Scientist: Which surface of the target, a ribonuclease P protein component from Eubacteriales, does this nanobody cover? The sequences are these.

Target: MKFTTSLKKNHEFKRVYTRGKSVASSHVVLYCLKNGYNANRLGITVGSKVGNAVIRNRVRRRLKEIYRISEDMFSKGWDLVLVSRVRAGEADFKEIRSDFLQVAAKLGLVKQPGLKKEC

Starting nanobody: QVKLQESGGGLVQPGESLTLSCAVSVRDFSRYFMGWYRQAPGKQREMVASIDPYGAAVYLDSVKGRFTVSRDNTKNTVKLQMNSLKPEDTAIYYCNALLVSIRDAHEYWGQGTQVTVSS

Predicted structure:
Amino acid sequence: MKFTTSLKKNHEFKRVYTRGKSVASSHVVLYCLKNGYNANRLGITVGSKVGNAVIRNRVRRRLKEIYRISEDMFSKGWDLVLVSRVRAGEADFKEIRSDFLQVAAKLGLVKQPGLKKEC
Amino acid sequence: QVKLQESGGGLVQPGESLTLSCAVSVRDFSRYFMGWYRQAPGKQREMVASIDPYGAAVYLDSVKGRFTVSRDNTKNTVKLQMNSLKPEDTAIYYCNALLVSIRDAHEYWGQGTQVTVSS
Repeated sequence: MKFTTSLKKNHEFKRVYTRGKSVASSHVVLYCLKNGYNANRLGITVGSKVGNAVIRNRVRRRLKEIYRISEDMFSKGWDLVLVSRVRAGEADFKEIRSDFLQVAAKLGLVKQPGLKKEC
Repeated sequence: QVKLQESGGGLVQPGESLTLSCAVSVRDFSRYFMGWYRQAPGKQREMVASIDPYGAAVYLDSVKGRFTVSRDNTKNTVKLQMNSLKPEDTAIYYCNALLVSIRDAHEYWGQGTQVTVSS
């Protein structure tokens, strides 16, 4: 990852859940909260009902990978929490990625087209 | 215990309207994502509409403009107004509640209510 580190502490997750904005889809929920830094932080929650430990670890790795391959599209300055829903345990990678990109766009997290610092 | 009870299903003709209601027995109802899902025979359950804790809604493309989801946090209810019903809308409709916590997510389902649009 280029400009994103992990959210690690429970109070950081709680702050994002309580103060942030969110959009839900069939497979994921995405929360965002401005952090005041020139960087992003990403937390991932995979619910206990998604499956056993093997399934939950696979879903967690998939969510990390979906964000990693999309990181360059994101604006900086956001604390993010990506929450898996139960259906993510059985879904194809592309289905989860499609939902992720849709909710990220609805939250305004994708950089505006044509805004580049050329000077 | 979390209980979701749907009502308002029935048999209607194409072009008619129905209102589905879901009564939800929880504390802190205002923290839940609420949603309506449907399952037609031989098909997977699909998200029809979702409404976040603050009232922002998202819809399945095929129902956008015809269906409206709303919530009443004082009565712990969520409603789905279904206008201009088509035979393709025939399905069992399920109420869904999602509560995101610090390290988990909790999801609950109603038993469903049948909507049949005659052809």

Colleague: It covers a face of the target's sheet, including S22, A24, V29, Y31 and V83, bordered by a helix carrying N10, F13, K14 and Y17. It also reaches G47, S48 and the stretch from R85 to R87. CDR3 supplies much of the contact, with help from CDR1, CDR2 and the framework. Numbering runs sequentially along each chain and follows no antibody scheme. All the structures and effects on binding here come from prediction, not from experiment.

Scientist: What does V100I do in the binder's CDR3?

Colleague: It is predicted to improve binding. Valine already rests against the target's Y17, Y31 and V83, and isoleucine keeps those neighbors while reaching V29 too. Its extra carbon probably fills this hydrophobic patch more completely. The variant becomes the parent sequence, the one that further changes are made on and compared with.

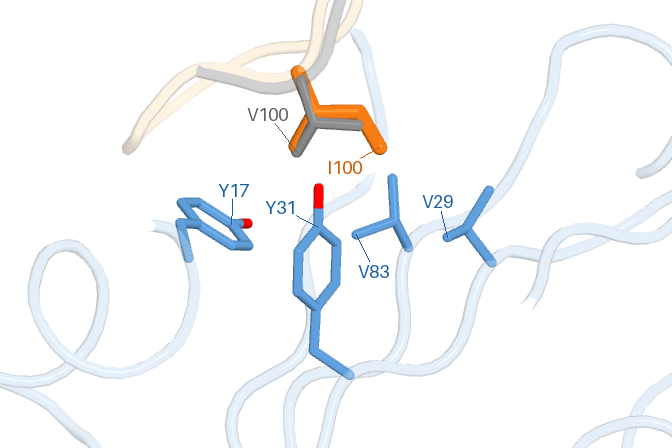
V100I beside the target's Y17, V29, Y31 and V83, with the old side chain gray, the new one orange and target residues blue. Each close-up shows one of several predicted models, with close polar atoms joined by dashes; some don't hold up in repeat predictions, and the text doesn't count them.

Scientist: And Y108P, at the end of CDR3?

Colleague: That variant scores far below the parent sequence. The tyrosine only grazes the target's K49, and proline makes no lasting contact, although binder E107 gains packing and a hydrogen bond to the backbone at target V86. These contacts don't explain the loss. Proline restricts the backbone and lacks an amide hydrogen, so it may disturb the loop's shape.

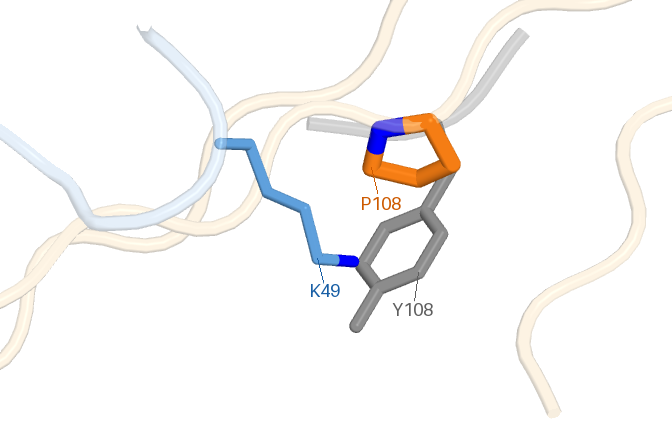
Y108P, shown with the target's K49.

Scientist: How does N96Y fare at the base of CDR3?

Colleague: It is computed to be highly unfavorable. Asparagine hydrogen-bonds to the target's R85, whereas tyrosine merely lies against it. Binder E107 picks up packing with target R85 and V86, but that does not compensate. A small polar partner seems to suit this arginine better than a bulky ring does.

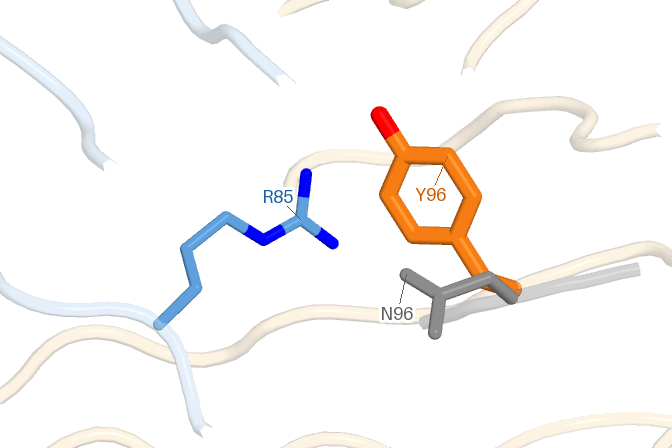
N96Y next to the target's R85.

Scientist: What about Y54R in CDR2?

Colleague: This change is predicted to strengthen binding, and it joins the parent sequence. Tyrosine hydrogen-bonds to the backbone of target T18, and arginine reaches the backbone of both T18 and G20. Elsewhere, binder E107 gains packing with target R85 and a hydrogen bond to the V86 backbone. Arginine is well suited to bonding with exposed carbonyls, but the benefit could also come from removing the ring or from the adjustment at E107.

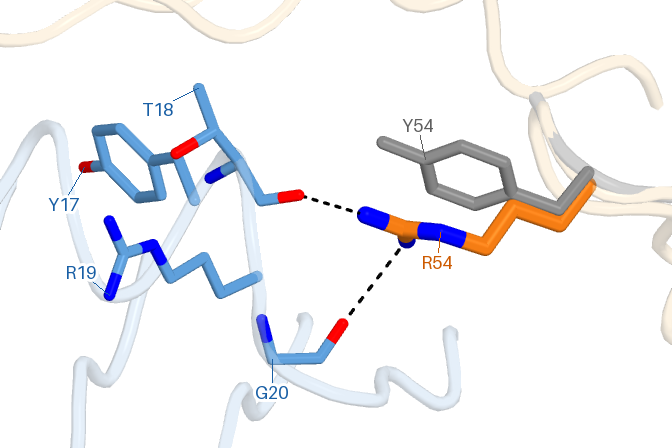
Y54R with the target's Y17, T18, R19 and G20.

Scientist: What happens with L98D in CDR3?

Colleague: It is predicted to impair binding severely. Leucine lies against the target's R85, and with aspartate the nanobody has no reliable placement on the target, so no new contacts can be described. An acid near arginine sounds attractive, but leucine probably provides nonpolar cover that a short, charged side chain cannot, and burying a charge is costly.

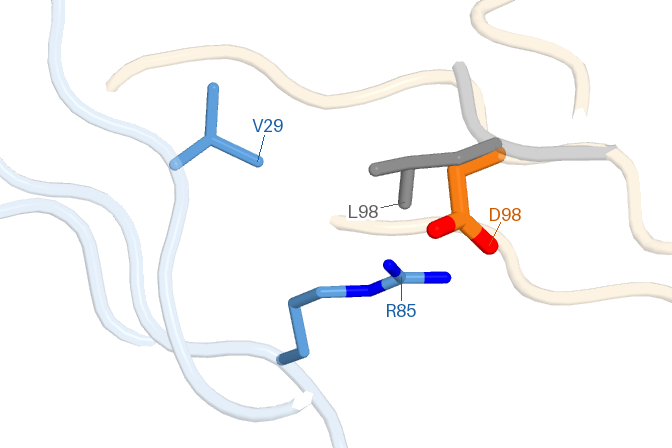
L98D, with the variant overlaid on the earlier design's pose, beside the target's V29 and R85.

Scientist: And H106K, farther along that loop?

Colleague: The variant scores level with the parent sequence, which stays as it is. Histidine just brushes the target's K49, and lysine finds no consistent partner. Binder D104 also loses its packing against target G47, without evident cost. Position 106 appears to contribute little to the interface.

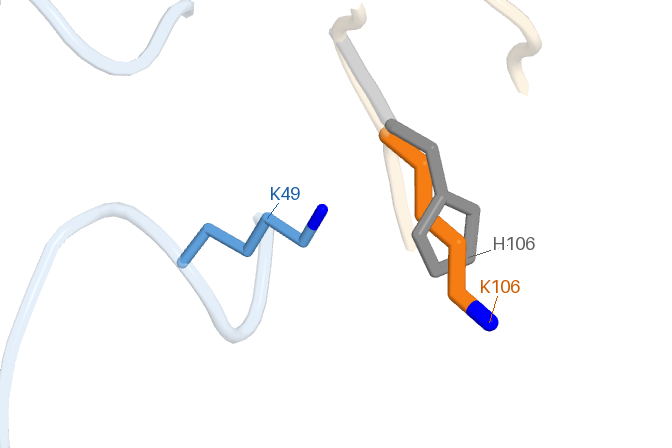
H106K, shown with the target's K49.

Scientist: In CDR1, what is the effect of F33Y?

Colleague: Binding is predicted to weaken sharply. Phenylalanine sits against the target's S22, A24, V29 and Y31. Tyrosine stays against A24, V29 and Y31 and forms hydrogen bonds to S22 and Y31, while binder E107 loses its packing with target R85. The new bonds may not repay the cost of taking a hydroxyl out of water and fitting it into a snug site.

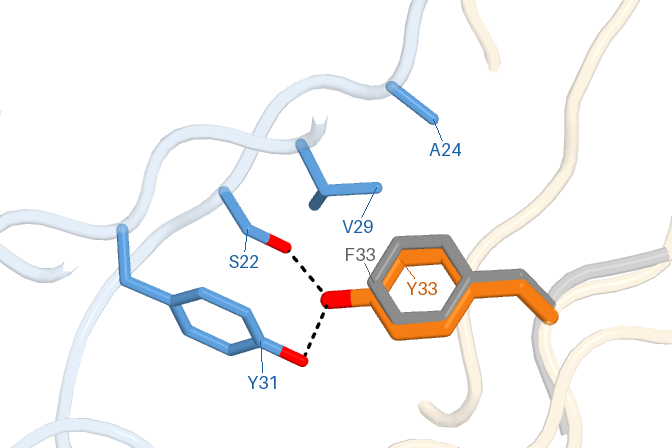
F33Y among the target's S22, A24, V29 and Y31.

Scientist: And F33G at the same position?

Colleague: This one is computed to be very unfavorable. With no side chain, glycine keeps none of the ring's contacts with target S22, A24, V29 and Y31. That presumably leaves a gap over the sheet, and it may loosen CDR1 as well.

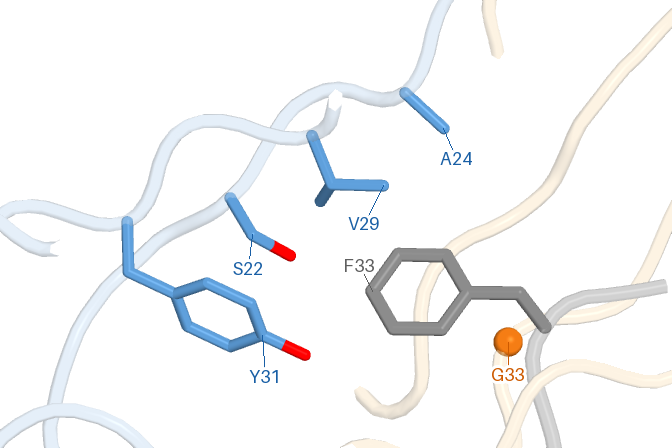
F33G with the target's S22, A24, V29 and Y31.

Scientist: Where does D52N in CDR2 come out?

Colleague: Above the parent sequence, so it is carried forward alongside V100I and Y54R. Aspartate hardly meets the target's S22, but asparagine hydrogen-bonds to both its side chain and its backbone. The amide is about the same size as the acid, yet it is neutral and can donate hydrogen bonds as well as accept them, which likely explains the better match. The gain comes despite binder E107 losing its packing against target R85.

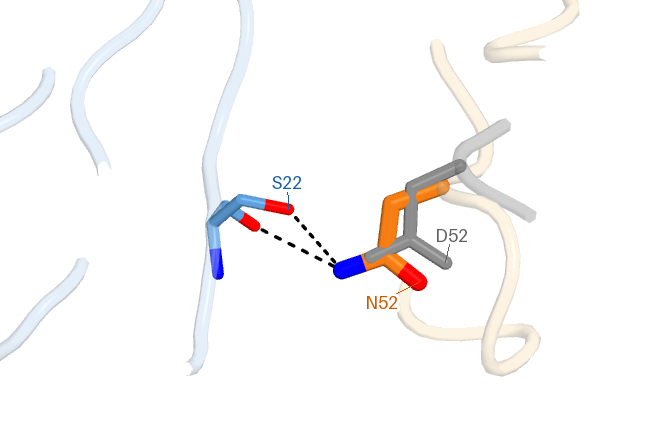
D52N next to the target's S22.

Scientist: Back in CDR1, what does F33L do?

Colleague: It is predicted to weaken binding greatly. Of the phenylalanine's neighbors on the target, leucine retains only A24. Binder N52 also loses its hydrogen bond to the side chain of target S22, and binder I102 its contact with target K14. Being hydrophobic is apparently not enough here, since leucine lacks the ring's reach and flat face.

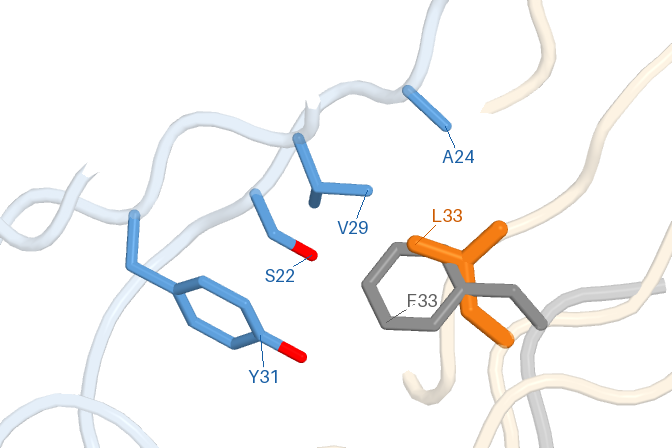
F33L with the target's S22, A24, V29 and Y31.

Scientist: How about I100N in CDR3?

Colleague: It is computed to be unfavorable. Asparagine still touches the target's Y17, Y31 and V83 and adds a hydrogen bond to Y31, but it gives up V29. Taken with the valine result, this suggests that the patch rewards nonpolar filling that extends to V29 more than it rewards a polar bond.

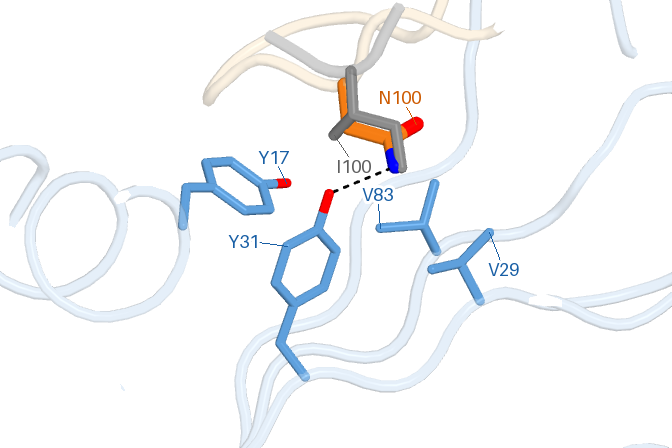
I100N beside the target's Y17, V29, Y31 and V83.

Scientist: What is the prediction for F33W?

Colleague: It scores below the parent sequence, though the drop is less severe than for tyrosine, glycine or leucine. Tryptophan keeps target S22, A24 and V29, adds V23, and trades packing against Y31 for a hydrogen bond to it. Binder E107 regains its packing with target R85. The broad ring probably preserves much of the cover while fitting less well than phenylalanine.

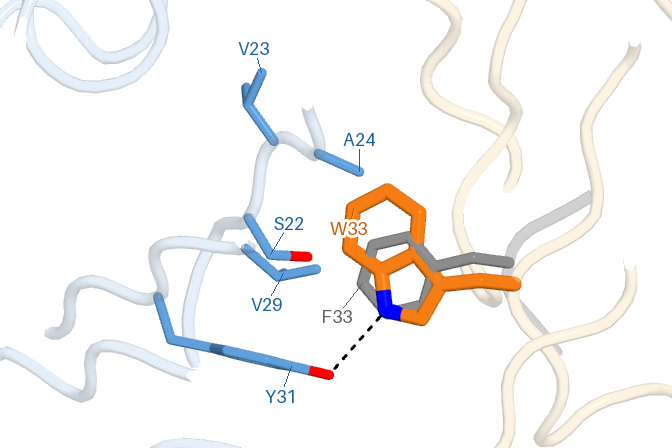
F33W among the target's S22, V23, A24, V29 and Y31.

Scientist: And I102L in CDR3?

Colleague: It is computed to be roughly neutral and is not kept. Isoleucine leans on N10 and K14 of the target's helix, while leucine leans on N10 and F13. One patch of nonpolar contact seems to substitute for another.

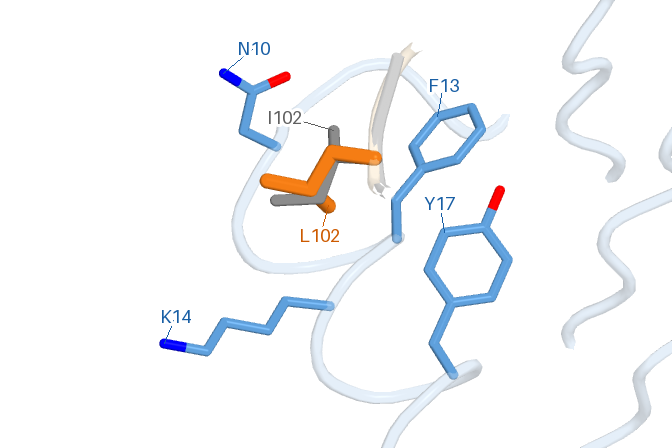
I102L beside the target's N10, F13, K14 and Y17.

Scientist: What comes of E107Y, also in CDR3?

Colleague: The change is predicted to impair binding heavily. Glutamate forms a salt bridge with the target's R85 and a hydrogen bond to the V86 backbone. Tyrosine spreads across target G47, K49, V50, S84, R85 and V86 and bonds to the S84 backbone instead.

Other contacts shift too. Binder R54 moves from target R19 to the G20 backbone, binder V58 leaves target V23, and binder M47 and R103 gain contact with target S26 and the K8 backbone, respectively. The likeliest reading is that the wider contact cannot replace the charge pairing with R85.

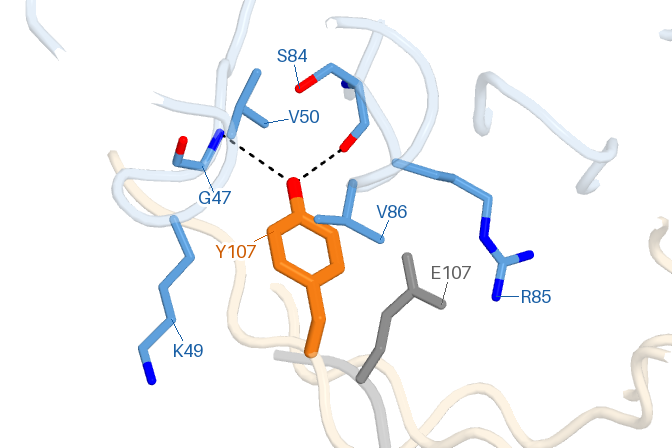
E107Y with the target's G47, K49, V50, S84, R85 and V86.

Scientist: Returning to CDR2, what about R54T?

Colleague: Predicted binding is essentially unchanged, and arginine stays. In the current parent sequence it bonds to the backbone of target T18 and R19 and rests against R19, whereas threonine has no persistent contact. Those interactions therefore look dispensable, at least with binder N52 in place, and the earlier gain may owe more to losing tyrosine.

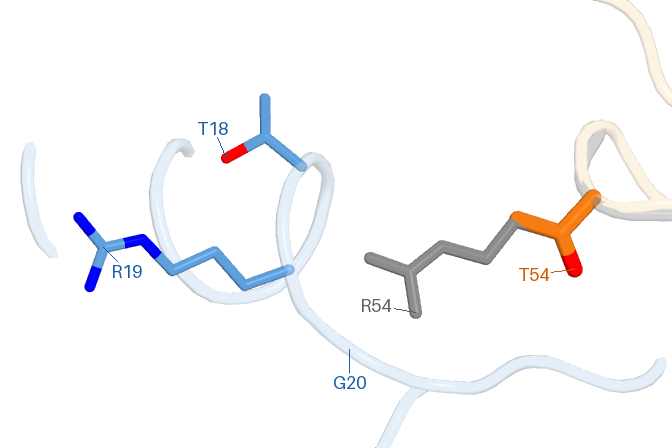
R54T with the target's T18, R19 and G20.

Scientist: How does I102V compare?

Colleague: It scores about even with the parent sequence, so isoleucine remains. Valine keeps target N10, exchanges K14 for F13, and makes a hydrogen bond to target T45 through its own backbone. Together with leucine, it suggests that this site accepts aliphatic side chains of differing shape.

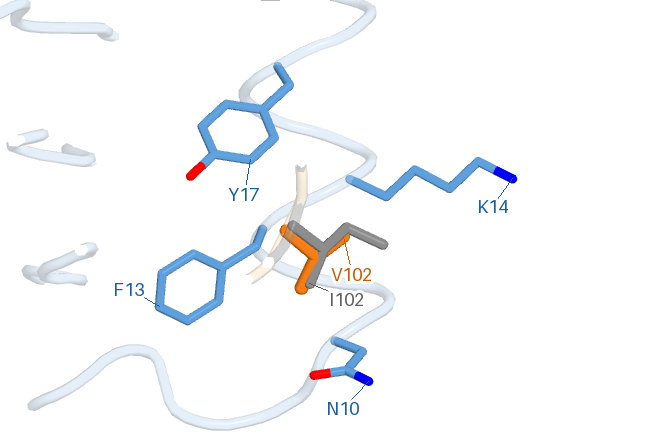
I102V beside the target's N10, F13, K14 and Y17.

Scientist: What does F33V give in CDR1?

Colleague: A variant that scores far below the parent sequence. Valine only skims the target's A24 and Y31, and the ring's contacts with S22 and V29 are gone. Like leucine, it seems too short to span this part of the sheet.

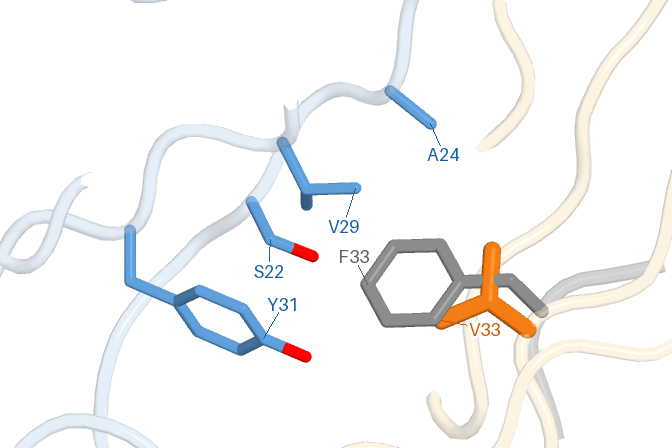
F33V with the target's S22, A24, V29 and Y31.

Scientist: And R54G in CDR2?

Colleague: It makes little difference to predicted binding and is not adopted. Glycine loses the arginine's contacts with target T18 and R19, while binder E107 regains packing against target R85. Since even glycine serves, the side chain at 54 is unlikely to be an anchor.

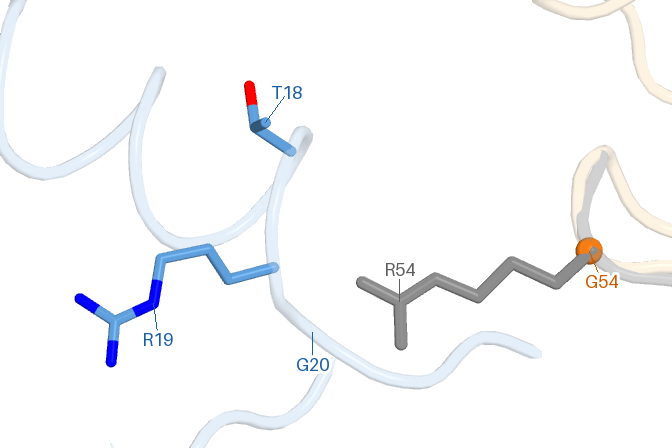
R54G with the target's T18, R19 and G20.

Scientist: Which design comes out best overall?

Colleague: The one carrying D52N/Y54R/V100I. It scores far above the starting nanobody, and its interface is predicted with confidence.

Final nanobody: QVKLQESGGGLVQPGESLTLSCAVSVRDFSRYFMGWYRQAPGKQREMVASINPRGAAVYLDSVKGRFTVSRDNTKNTVKLQMNSLKPEDTAIYYCNALLISIRDAHEYWGQGTQVTVSS

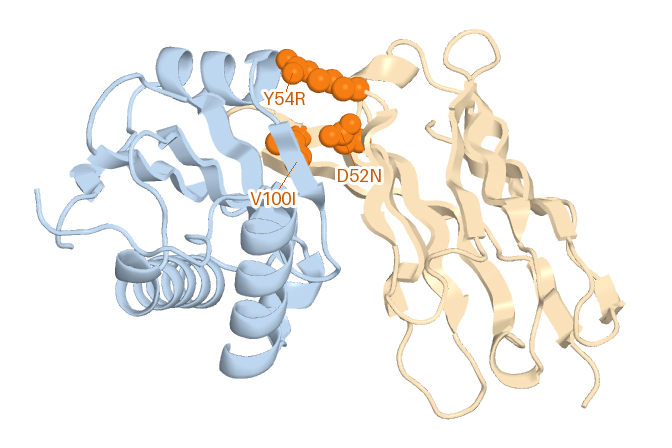
The final complex, with the target pale blue, the binder pale orange and the side chains that differ from the start as orange spheres.

Scientist: So what does this target want from a binder?

Colleague: The predictions favor close nonpolar cover of its sheet. That means phenylalanine at binder position 33, over target S22, A24, V29 and Y31, and isoleucine at 100, against Y17, V29, Y31 and V83. Beside them, a neutral amide at 52 suits target S22.

They also favor surrounding target R85 with complementary binder residues: E107 for charge, N96 for a hydrogen bond and L98 for nonpolar contact. Binder Y37 bonds to R85 too, R45 to target R87, and D104 to target S48, though no variant tests their importance.

There is more freedom at binder position 102, where isoleucine, leucine and valine score alike, at 54, where arginine, threonine and glycine do, and at 106, which accepts histidine or lysine. The predictions argue against smaller or larger side chains at 33, a polar one at 100, an acid at 98, tyrosine at 96 or 107, and proline at 108. Above all, they discourage trading a close nonpolar fit or the R85 salt bridge for extra hydrogen bonds or broader contact.